# Substitutions in a nanobody against a DUF5611 protein

Our target was the DUF5611 domain-containing protein from a Euryarchaeota archaeon.

Target sequence: MRALGIPVQSYAIKRGHYKNIEGVRLKDVMETTFGPVQDEGGKFVASYGALERIAAWTDGKSLFVDTSANPKVDDDTAVRTRQAWNTFLERATGFDAKQRSKRAQDETKKGVPDVKV

Starting nanobody, numbered sequentially along the chain: QVQLVESGGGLVQAEGSLRLSCLVSGDISVEVGMGWYRQAPGKQREFVARITRSGSTNYADSVRGRFTISKDNSKKTLYLQMGSLQPEDTAVYYCRLESLKDYWGQGTQVTVSS

Modelled complex:
């Protein structure tokens, strides 16, 4: 199997945090986290560890990400990828991994539909 | 779409045993580990046990020696074998999958009567 993709994911942006990722600032956040970033028609694209493609963009309310992964990486690569991913999301949204995990659990209990792009 | 479904909870007498199961469905892009958490009424969610994708385990002090976490990758199922149950173990137990995003189950109730 080639790279494994999942549906586009949406993450809430902490109130007041959008100014830190508007415009090319999102690209800068991605570059400091994942390395080289390409601009593909308003989406910023990188690769890192197990993630063969990370595409990110924002509409001013949410951060959207589209990823493709190699499922056959070793454990160390999987761990480093998740660590970098959590760092990226915290920098981009203002919410840390614990806050996002709690939000995800709360949404599961309510059955809340997310934005599907 | 990733979904986690817990089962195996119920009412059991003190010193009894239960085995919880968590069935994972859907495509998982990056998996680091899985775990069990629990939440009693009026309390915060607490860690119970965790297993990494390579099989290393960690336990909360309150359950060490009594609970065993395990997984069966061919059945996409995570287990929690709970022994020597006490009333203090009464809680809703949640399965967690550590991927790029955390996924949680809806929970299964465990009630230990004295």
């Amino acid at each position: 199997m080639r790279a494994l993709g999942i549906p586009v994911q949406s993450y809430a942006i902490k109130r007041g945090h959008y100014k830190n990722i508007e415009g090319v600032r999102l690209k800068d956040v991605m570059e400091t986290t994942f390395g080289p970033v390409q601009d593909e028609g308003g989406k910023f694209v990188a690769s890192y560890g197990a993630l063969e493609r990370i595409a990110a963009w924002t509409d001013g309310k949410s951060l959207f990400v589209d990823t493709s992964a190699n499922p056959k990486v070793d454990d160390d690569t999987a761990v480093r990828t998740r660590q970098a991913w959590n760092t990226f999301l915290e920098r981009a949204t203002g919410f840390d991994a614990k806050q996002r995990s709690k939000r995800a659990q709360d949404e599961t209990k309510k059955g809340v539909p997310d934005v599907k792009v | 779409q990733v979904q986690l479904v817990e089962s195996g909870g119920g009412l059991v007498q003190a010193e009894g045993s239960l085995r919880l199961s968590c069935l994972v469905s859907g495509d998982i892009s990056v998996e680091v580990g899985m775990g069990w958490y629990r939440q009693a009424p009026g309390k915060q969610r607490e860690f119970v046990a965790r297993i990494t994708r390579s099989g290393s385990t960690n336990y909360a002090d309150s359950v060490r020696g009594r609970f065993t976490i395990s997984k069966d990758n061919s059945k996409k199922t995570l287990y929690l074998q709970m022994g020597s149950l006490q009333p203090e173990d009464t809680a809703v137990y949640y399965c967690r999958l550590e991927s790029l995003k955390d996924y949680w189950g809806q929970g299964t109730q465990v009630t230990v009567s004295s």

Every structure and change in binding I describe was predicted by computation, and none was measured.

## Step 1: S29W/V30M/S99Y

With S29W/V30M/S99Y in place, the binder was predicted to fall far behind the starting design. In its CDR1, S29 had only grazed the target's L4, I6, A69 and P71, while V30 rested on A78. In CDR3, the backbone of S99 had hydrogen-bonded to the target's R82. The bulkier variant could not be placed reliably, so we kept the starting sequence as our working design.

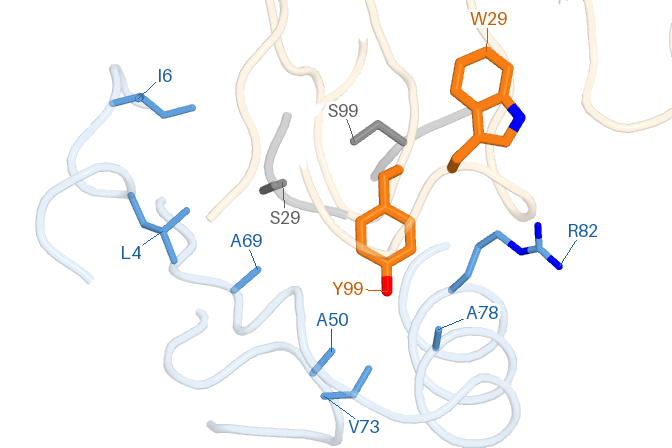
S99Y and S29W near the target's L4, I6 and R82, with old side chains gray, new ones orange and target residues blue. Throughout, dashed lines are the polar contacts of just the one model drawn; the description keeps to bonds found in a majority of the models.

## Step 2: E98N/S99R/D102S

E98N/S99R/D102S, placed in the working design, shifted predicted binding sharply for the worse. All three CDR3 positions had touched the target's R82, with D102 forming a salt bridge to it. No dependable pose emerged. Removing two acids and adding an arginine beside a positive residue may have been the trouble, though we could not separate the substitutions.

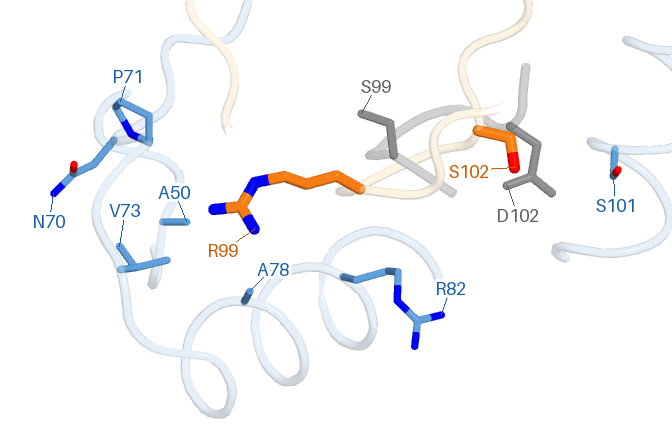
D102S and S99R, shown with target residues including R82 and S101.

## Step 3: S29F/R53Y/D102N

It seemed that S29F/R53Y/D102N left predicted affinity lower. The binder's R53, in CDR2, had made a salt bridge to the target's D75 and a hydrogen bond to the backbone of V73. Neither tyrosine there nor asparagine at 102 could preserve a charge pair, which offered a possible reason, but the variant's placement was too uncertain to check.

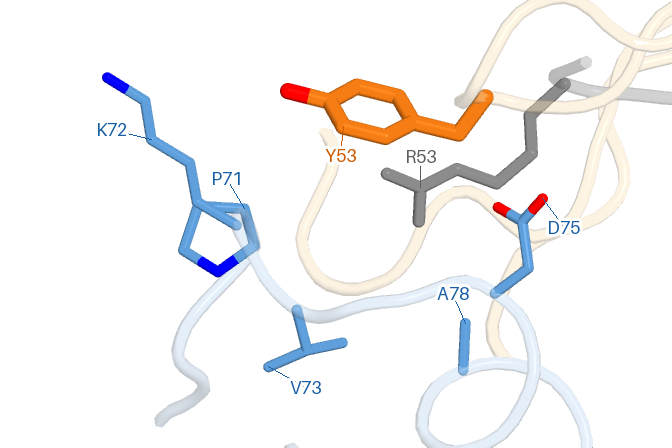
R53Y beside the target's P71, V73 and D75.

## Step 4: S29I/S99W/D102M

Carrying S29I/S99W/D102M, the binder appeared in the prediction to underperform the working design badly. Two serines and the aspartate that paired with the target's R82 had all become hydrophobic. Again we had no trustworthy complex and no way to apportion the loss, so the starting sequence stayed.

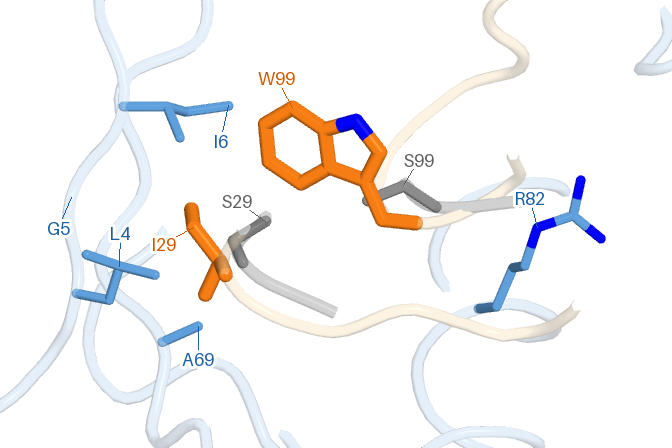
S29I and S99W laid onto the earlier design's pose, with the target's L4, I6, A69 and R82.

## Step 5: G33A/N58T/K101N

G33A/N58T/K101N gave a large favorable shift in predicted binding. Position 33 in CDR1 and position 58 in CDR2 had no consistent contact with the target before or after. The visible change came in CDR3, where K101 had merely brushed the target's A104 and D114. N101 now lay against the target's Y11 and hydrogen-bonded to it, and the binder's framework W104 gained a backbone hydrogen bond to the target's T108.

You can see why a short amide might suit a tyrosine neighbor, but the other substitutions could have helped by shaping the nanobody. We carried all three forward as the working design.

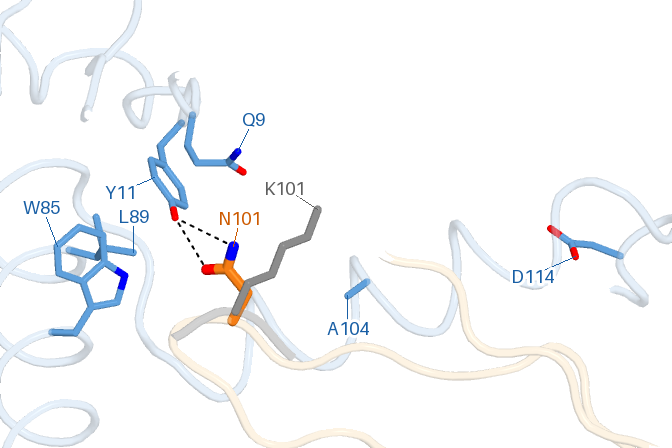
K101N among the target's Q9, Y11, W85 and A104.

## Step 6: R53Y/S99E/N101L

R53Y/S99E/N101L seemed to leave computed affinity much lower. In the working design, R53 had hydrogen-bonded to the target's backbone at P71 and V73, S99 to R82, and N101 to Y11. Leucine's side chain could not supply that last bond, but without a credible pose we could not tell what actually gave way.

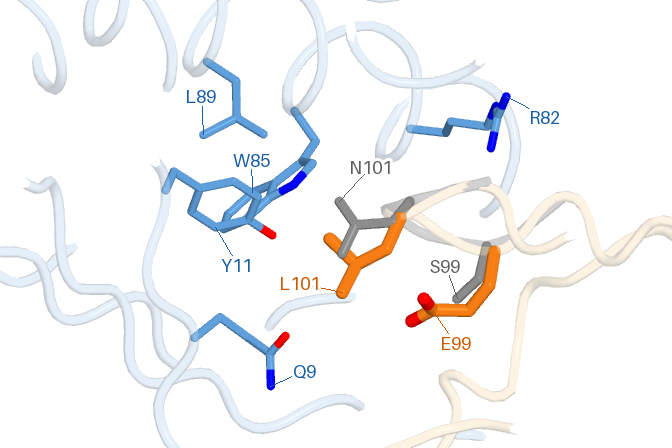
N101L and S99E laid onto the earlier design's pose, near the target's Y11, R82 and W85.

## Step 7: V32W

With V32W alone, the binder was predicted to trail the working design by a wide margin. This CDR1 valine had nestled against A78, V79 and R82 on a target helix. Tryptophan kept A78 and R82, left V79 and reached A50 and T81, and the whole binder moved.

Despite some new contacts around the target's P71 and D75, the binder's V30 lost A50 and A78, and its framework R45 lost a hydrogen bond to Q105. I inferred that the ring was too large to fit with the binder seated as before.

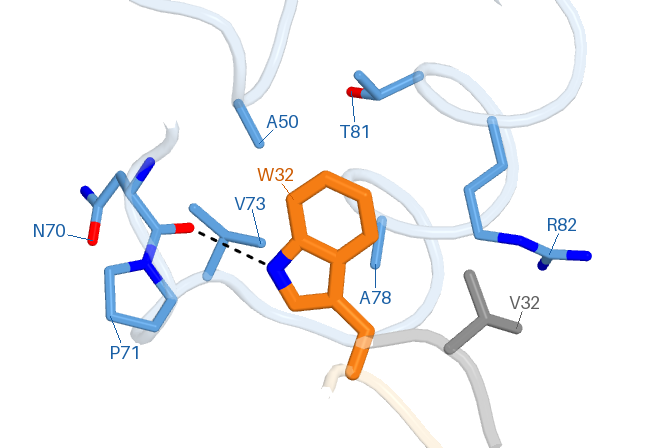
V32W with the target's A50, A78, T81 and R82.

## Step 8: E98M

Putting E98M into the working design shifted modelled binding unfavorably. Methionine lay against the target's R82 just as glutamate had, but elsewhere the binder's R45 let go of Q105 and its framework Y94 let go of K109. The negative charge may have mattered even without a salt bridge, perhaps by offsetting the binder's R96, which sat close to the like-charged R82.

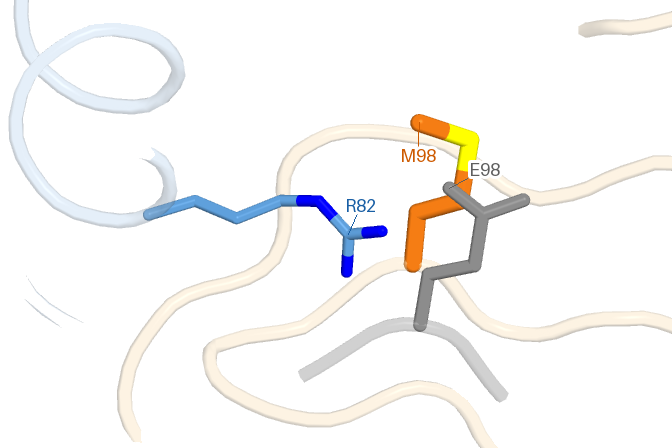
E98M next to the target's R82.

## Step 9: D27S/R53H/L100F

By the prediction, D27S/R53H/L100F left affinity far lower. In CDR1, S27 picked up the target's P7, while in CDR3, F100 touched L51 and W85 as leucine had. H53 kept the backbone bond to the target's P71 but no longer reached V73 or D75. The binder shifted, and its R45 lost Q105. The shorter reach at 53 was one plausible cause among several.

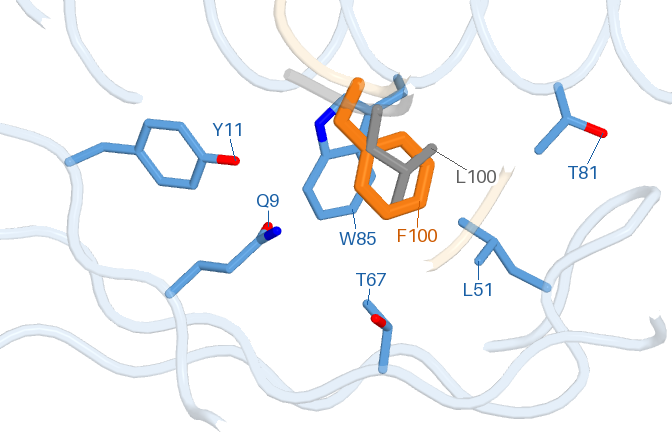
L100F with target residues including L51, T81 and W85.

## Step 10: S54Y/E98M/N101Q

With S54Y/E98M/N101Q in place, the binder was expected to bind much less well than the working design. Q101 preserved the contacts with the target's Y11, and M98 still touched R82. In CDR2, however, S54 had hydrogen-bonded to the target's D75, and tyrosine merely leaned against it. That loss may have added to the cost we had already seen for E98M alone.

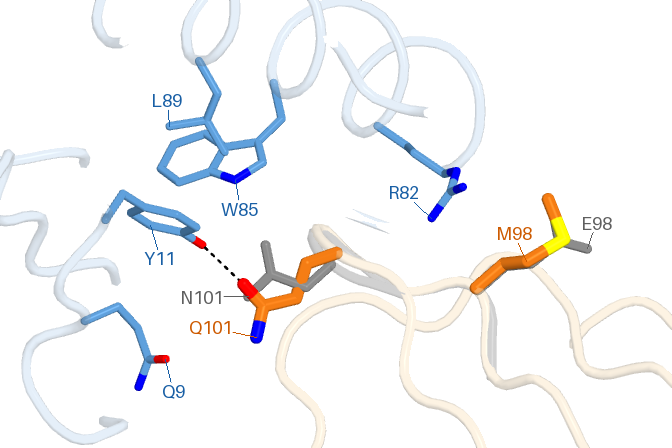
N101Q and E98M with the target's Y11, R82 and W85.

## Step 11: N101F

N101F, introduced by itself, moved predicted binding in the wrong direction. Phenylalanine gave up both the hydrogen bond and the close fit with the target's Y11, and only skimmed R82. The binder changed position, and its R45 and Y94 lost the target's Q105 and K109. This gave us direct support for asparagine at 101, probably because its amide could bond to the tyrosine.

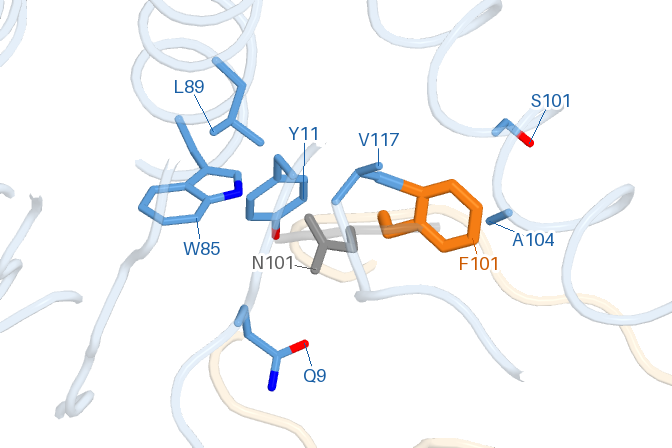
N101F near the target's Q9, Y11, W85 and L89.

## Step 12: L100Y

It seemed that L100Y left modelled affinity much lower. Tyrosine retained leucine's contacts with the target's L51 and W85 and added hydrogen bonds to Q9 and T67. The binder's N101 also gained bonds to Q9 and R82.

But look at what went with that. N101 no longer lay against the target's Y11, the binder's S54 and W104 lost bonds to D75 and T108, and its R45 came near the like-charged K109. Accommodating the hydroxyl may have cost more across the interface than the new bonds returned.

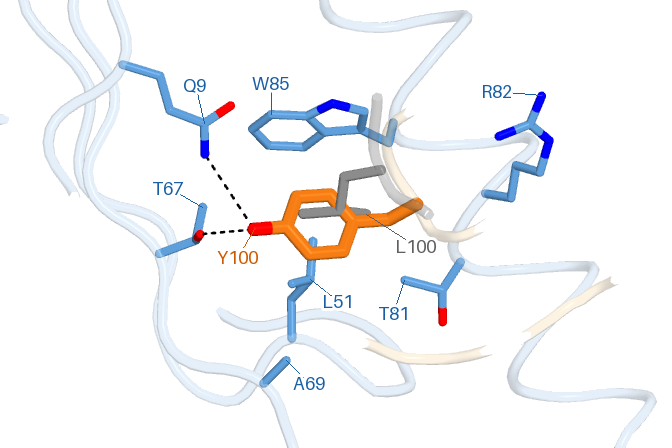
L100Y among the target's Q9, L51, T67 and W85.

## Step 13: S29G/R96A/L100M

The binder bearing S29G/R96A/L100M was predicted to underperform the working design. A96 removed the positive charge near the target's R82, and M100 added T81 and R82 to leucine's contacts. But G29 lost serine's contact with the target's I6, the pose moved, and the binder's V32 and R45 parted from V79 and Q105. Any benefit from easing the repulsion was hidden in the combination.

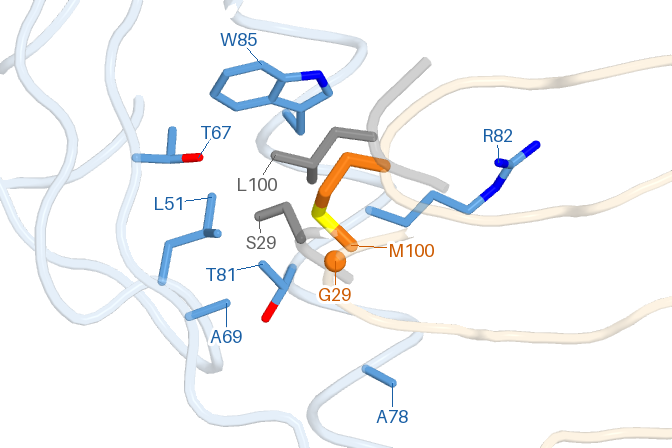
L100M and S29G with the target's L51, T67, A69 and W85.

## Step 14: L100E

L100E, when placed in the working design, shifted computed binding steeply downward. Leucine had sat against the target's hydrophobic L51 and W85, and with glutamate no convincing complex formed. The likely explanation was the cost of taking a charged group out of water and setting it against that surface.

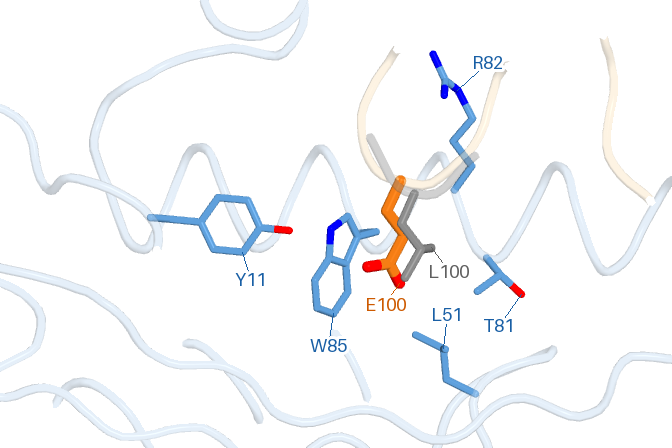
L100E laid onto the earlier design's pose, beside the target's L51, R82 and W85.

## Step 15: S29Q

S29Q seemed to leave predicted affinity higher. Serine had touched the target's I6. The longer glutamine lay along L4, I6, T67 and A69, hydrogen-bonding to the backbone of L4 and T67 and to the T67 side chain. Next door, the binder's V30 gained contact with T81.

Glutamine apparently offered both reach and an amide for those polar groups, a pairing absent from the other residues tried here. We kept it in the working design.

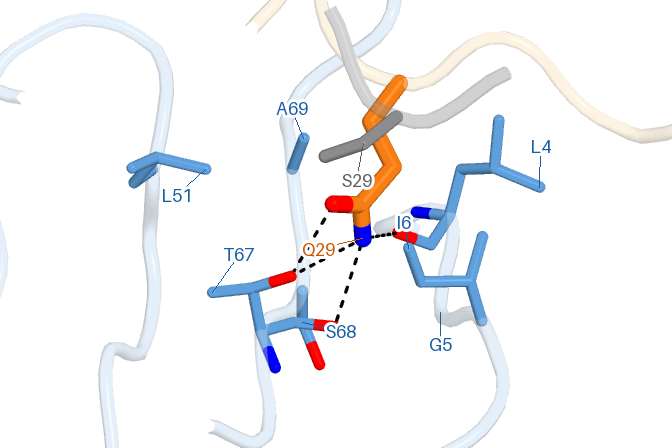
S29Q with the target's L4, I6, T67 and A69.

## Step 16: L100Y

With L100Y now alongside Q29, the binder was predicted to fall well short of the working design. Where leucine had rested on the target's L51 and W85, tyrosine this time yielded no reliable pose. We had no new contacts to interpret, but the substitution had now fared poorly in both backgrounds.

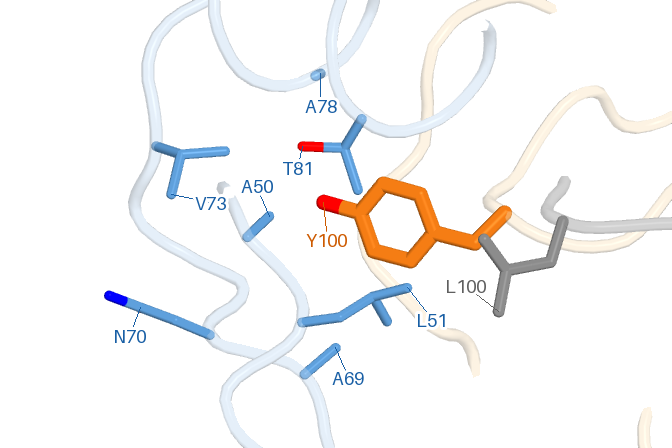
L100Y with target residues including A50, L51, A69 and T81.

## Step 17: E31R/V32I/L100F

E31R/V32I/L100F left predicted binding about where it was. In CDR1, R31 made no lasting contact where glutamate had grazed the target's A78, and I32 matched valine's contacts. F100 held L51 and W85 while spreading to A50, A69, T81 and R82. The binder's N101 gained a bond to W85, but its Q29 fitted less closely against T67, and V30 lost A50 and T81.

Gains and losses may have canceled, and we left the working design unchanged. That phenylalanine was tolerated in this company suggested that tyrosine's problem had been its hydroxyl more than its ring.

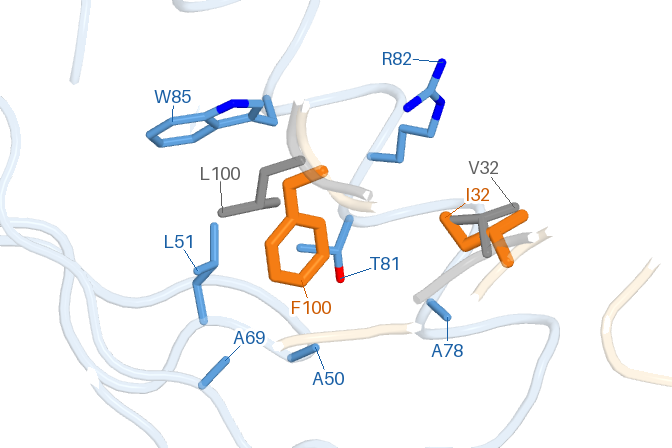
L100F and V32I with the target's L51, A78, R82 and W85.

## The design with S29Q/G33A/N58T/K101N

The best design overall carried S29Q/G33A/N58T/K101N. It was predicted to bind far better than the start, with a confidently modelled interface.

Final sequence: QVQLVESGGGLVQAEGSLRLSCLVSGDIQVEVAMGWYRQAPGKQREFVARITRSGSTTYADSVRGRFTISKDNSKKTLYLQMGSLQPEDTAVYYCRLESLNDYWGQGTQVTVSS

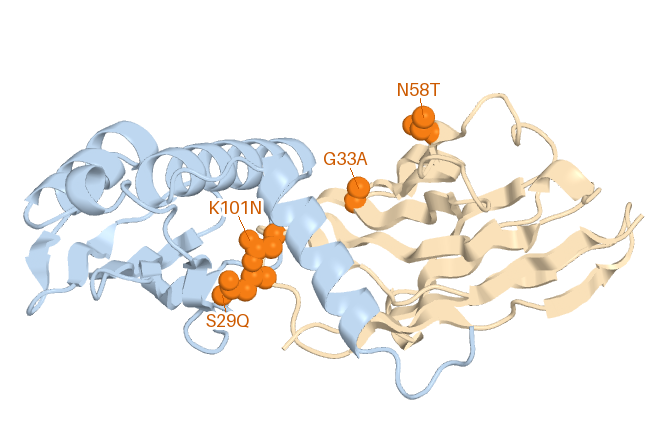
The whole final complex, with the target pale blue, the binder pale orange and side chains that differ from the start as orange spheres.

So what did this target want? The predictions favored amides at two binder positions: glutamine at 29, reaching the target's L4 and T67, and asparagine at 101, against Y11. They favored a compact hydrophobic residue at 32, facing A78 and V79, and a nonpolar one at 100, facing L51 and W85. Around the target's R82 they favored keeping the binder's E98.

The best models also retained the binder's S99 and D102 at R82, and its R53 and S54 at D75, although those positions were only changed in combinations. The framework contributed too, with R45, Y94 and W104 against the target's Q105, K109 and T108, and weaker designs often lost R45's hold.

The predictions argued against tryptophan at 32, methionine at 98, tyrosine or glutamate at 100, and phenylalanine at 101. Above all, they favored adding contacts while leaving the rest of the binder seated, since new contacts that came with a shifted pose repeatedly accompanied weaker predicted binding.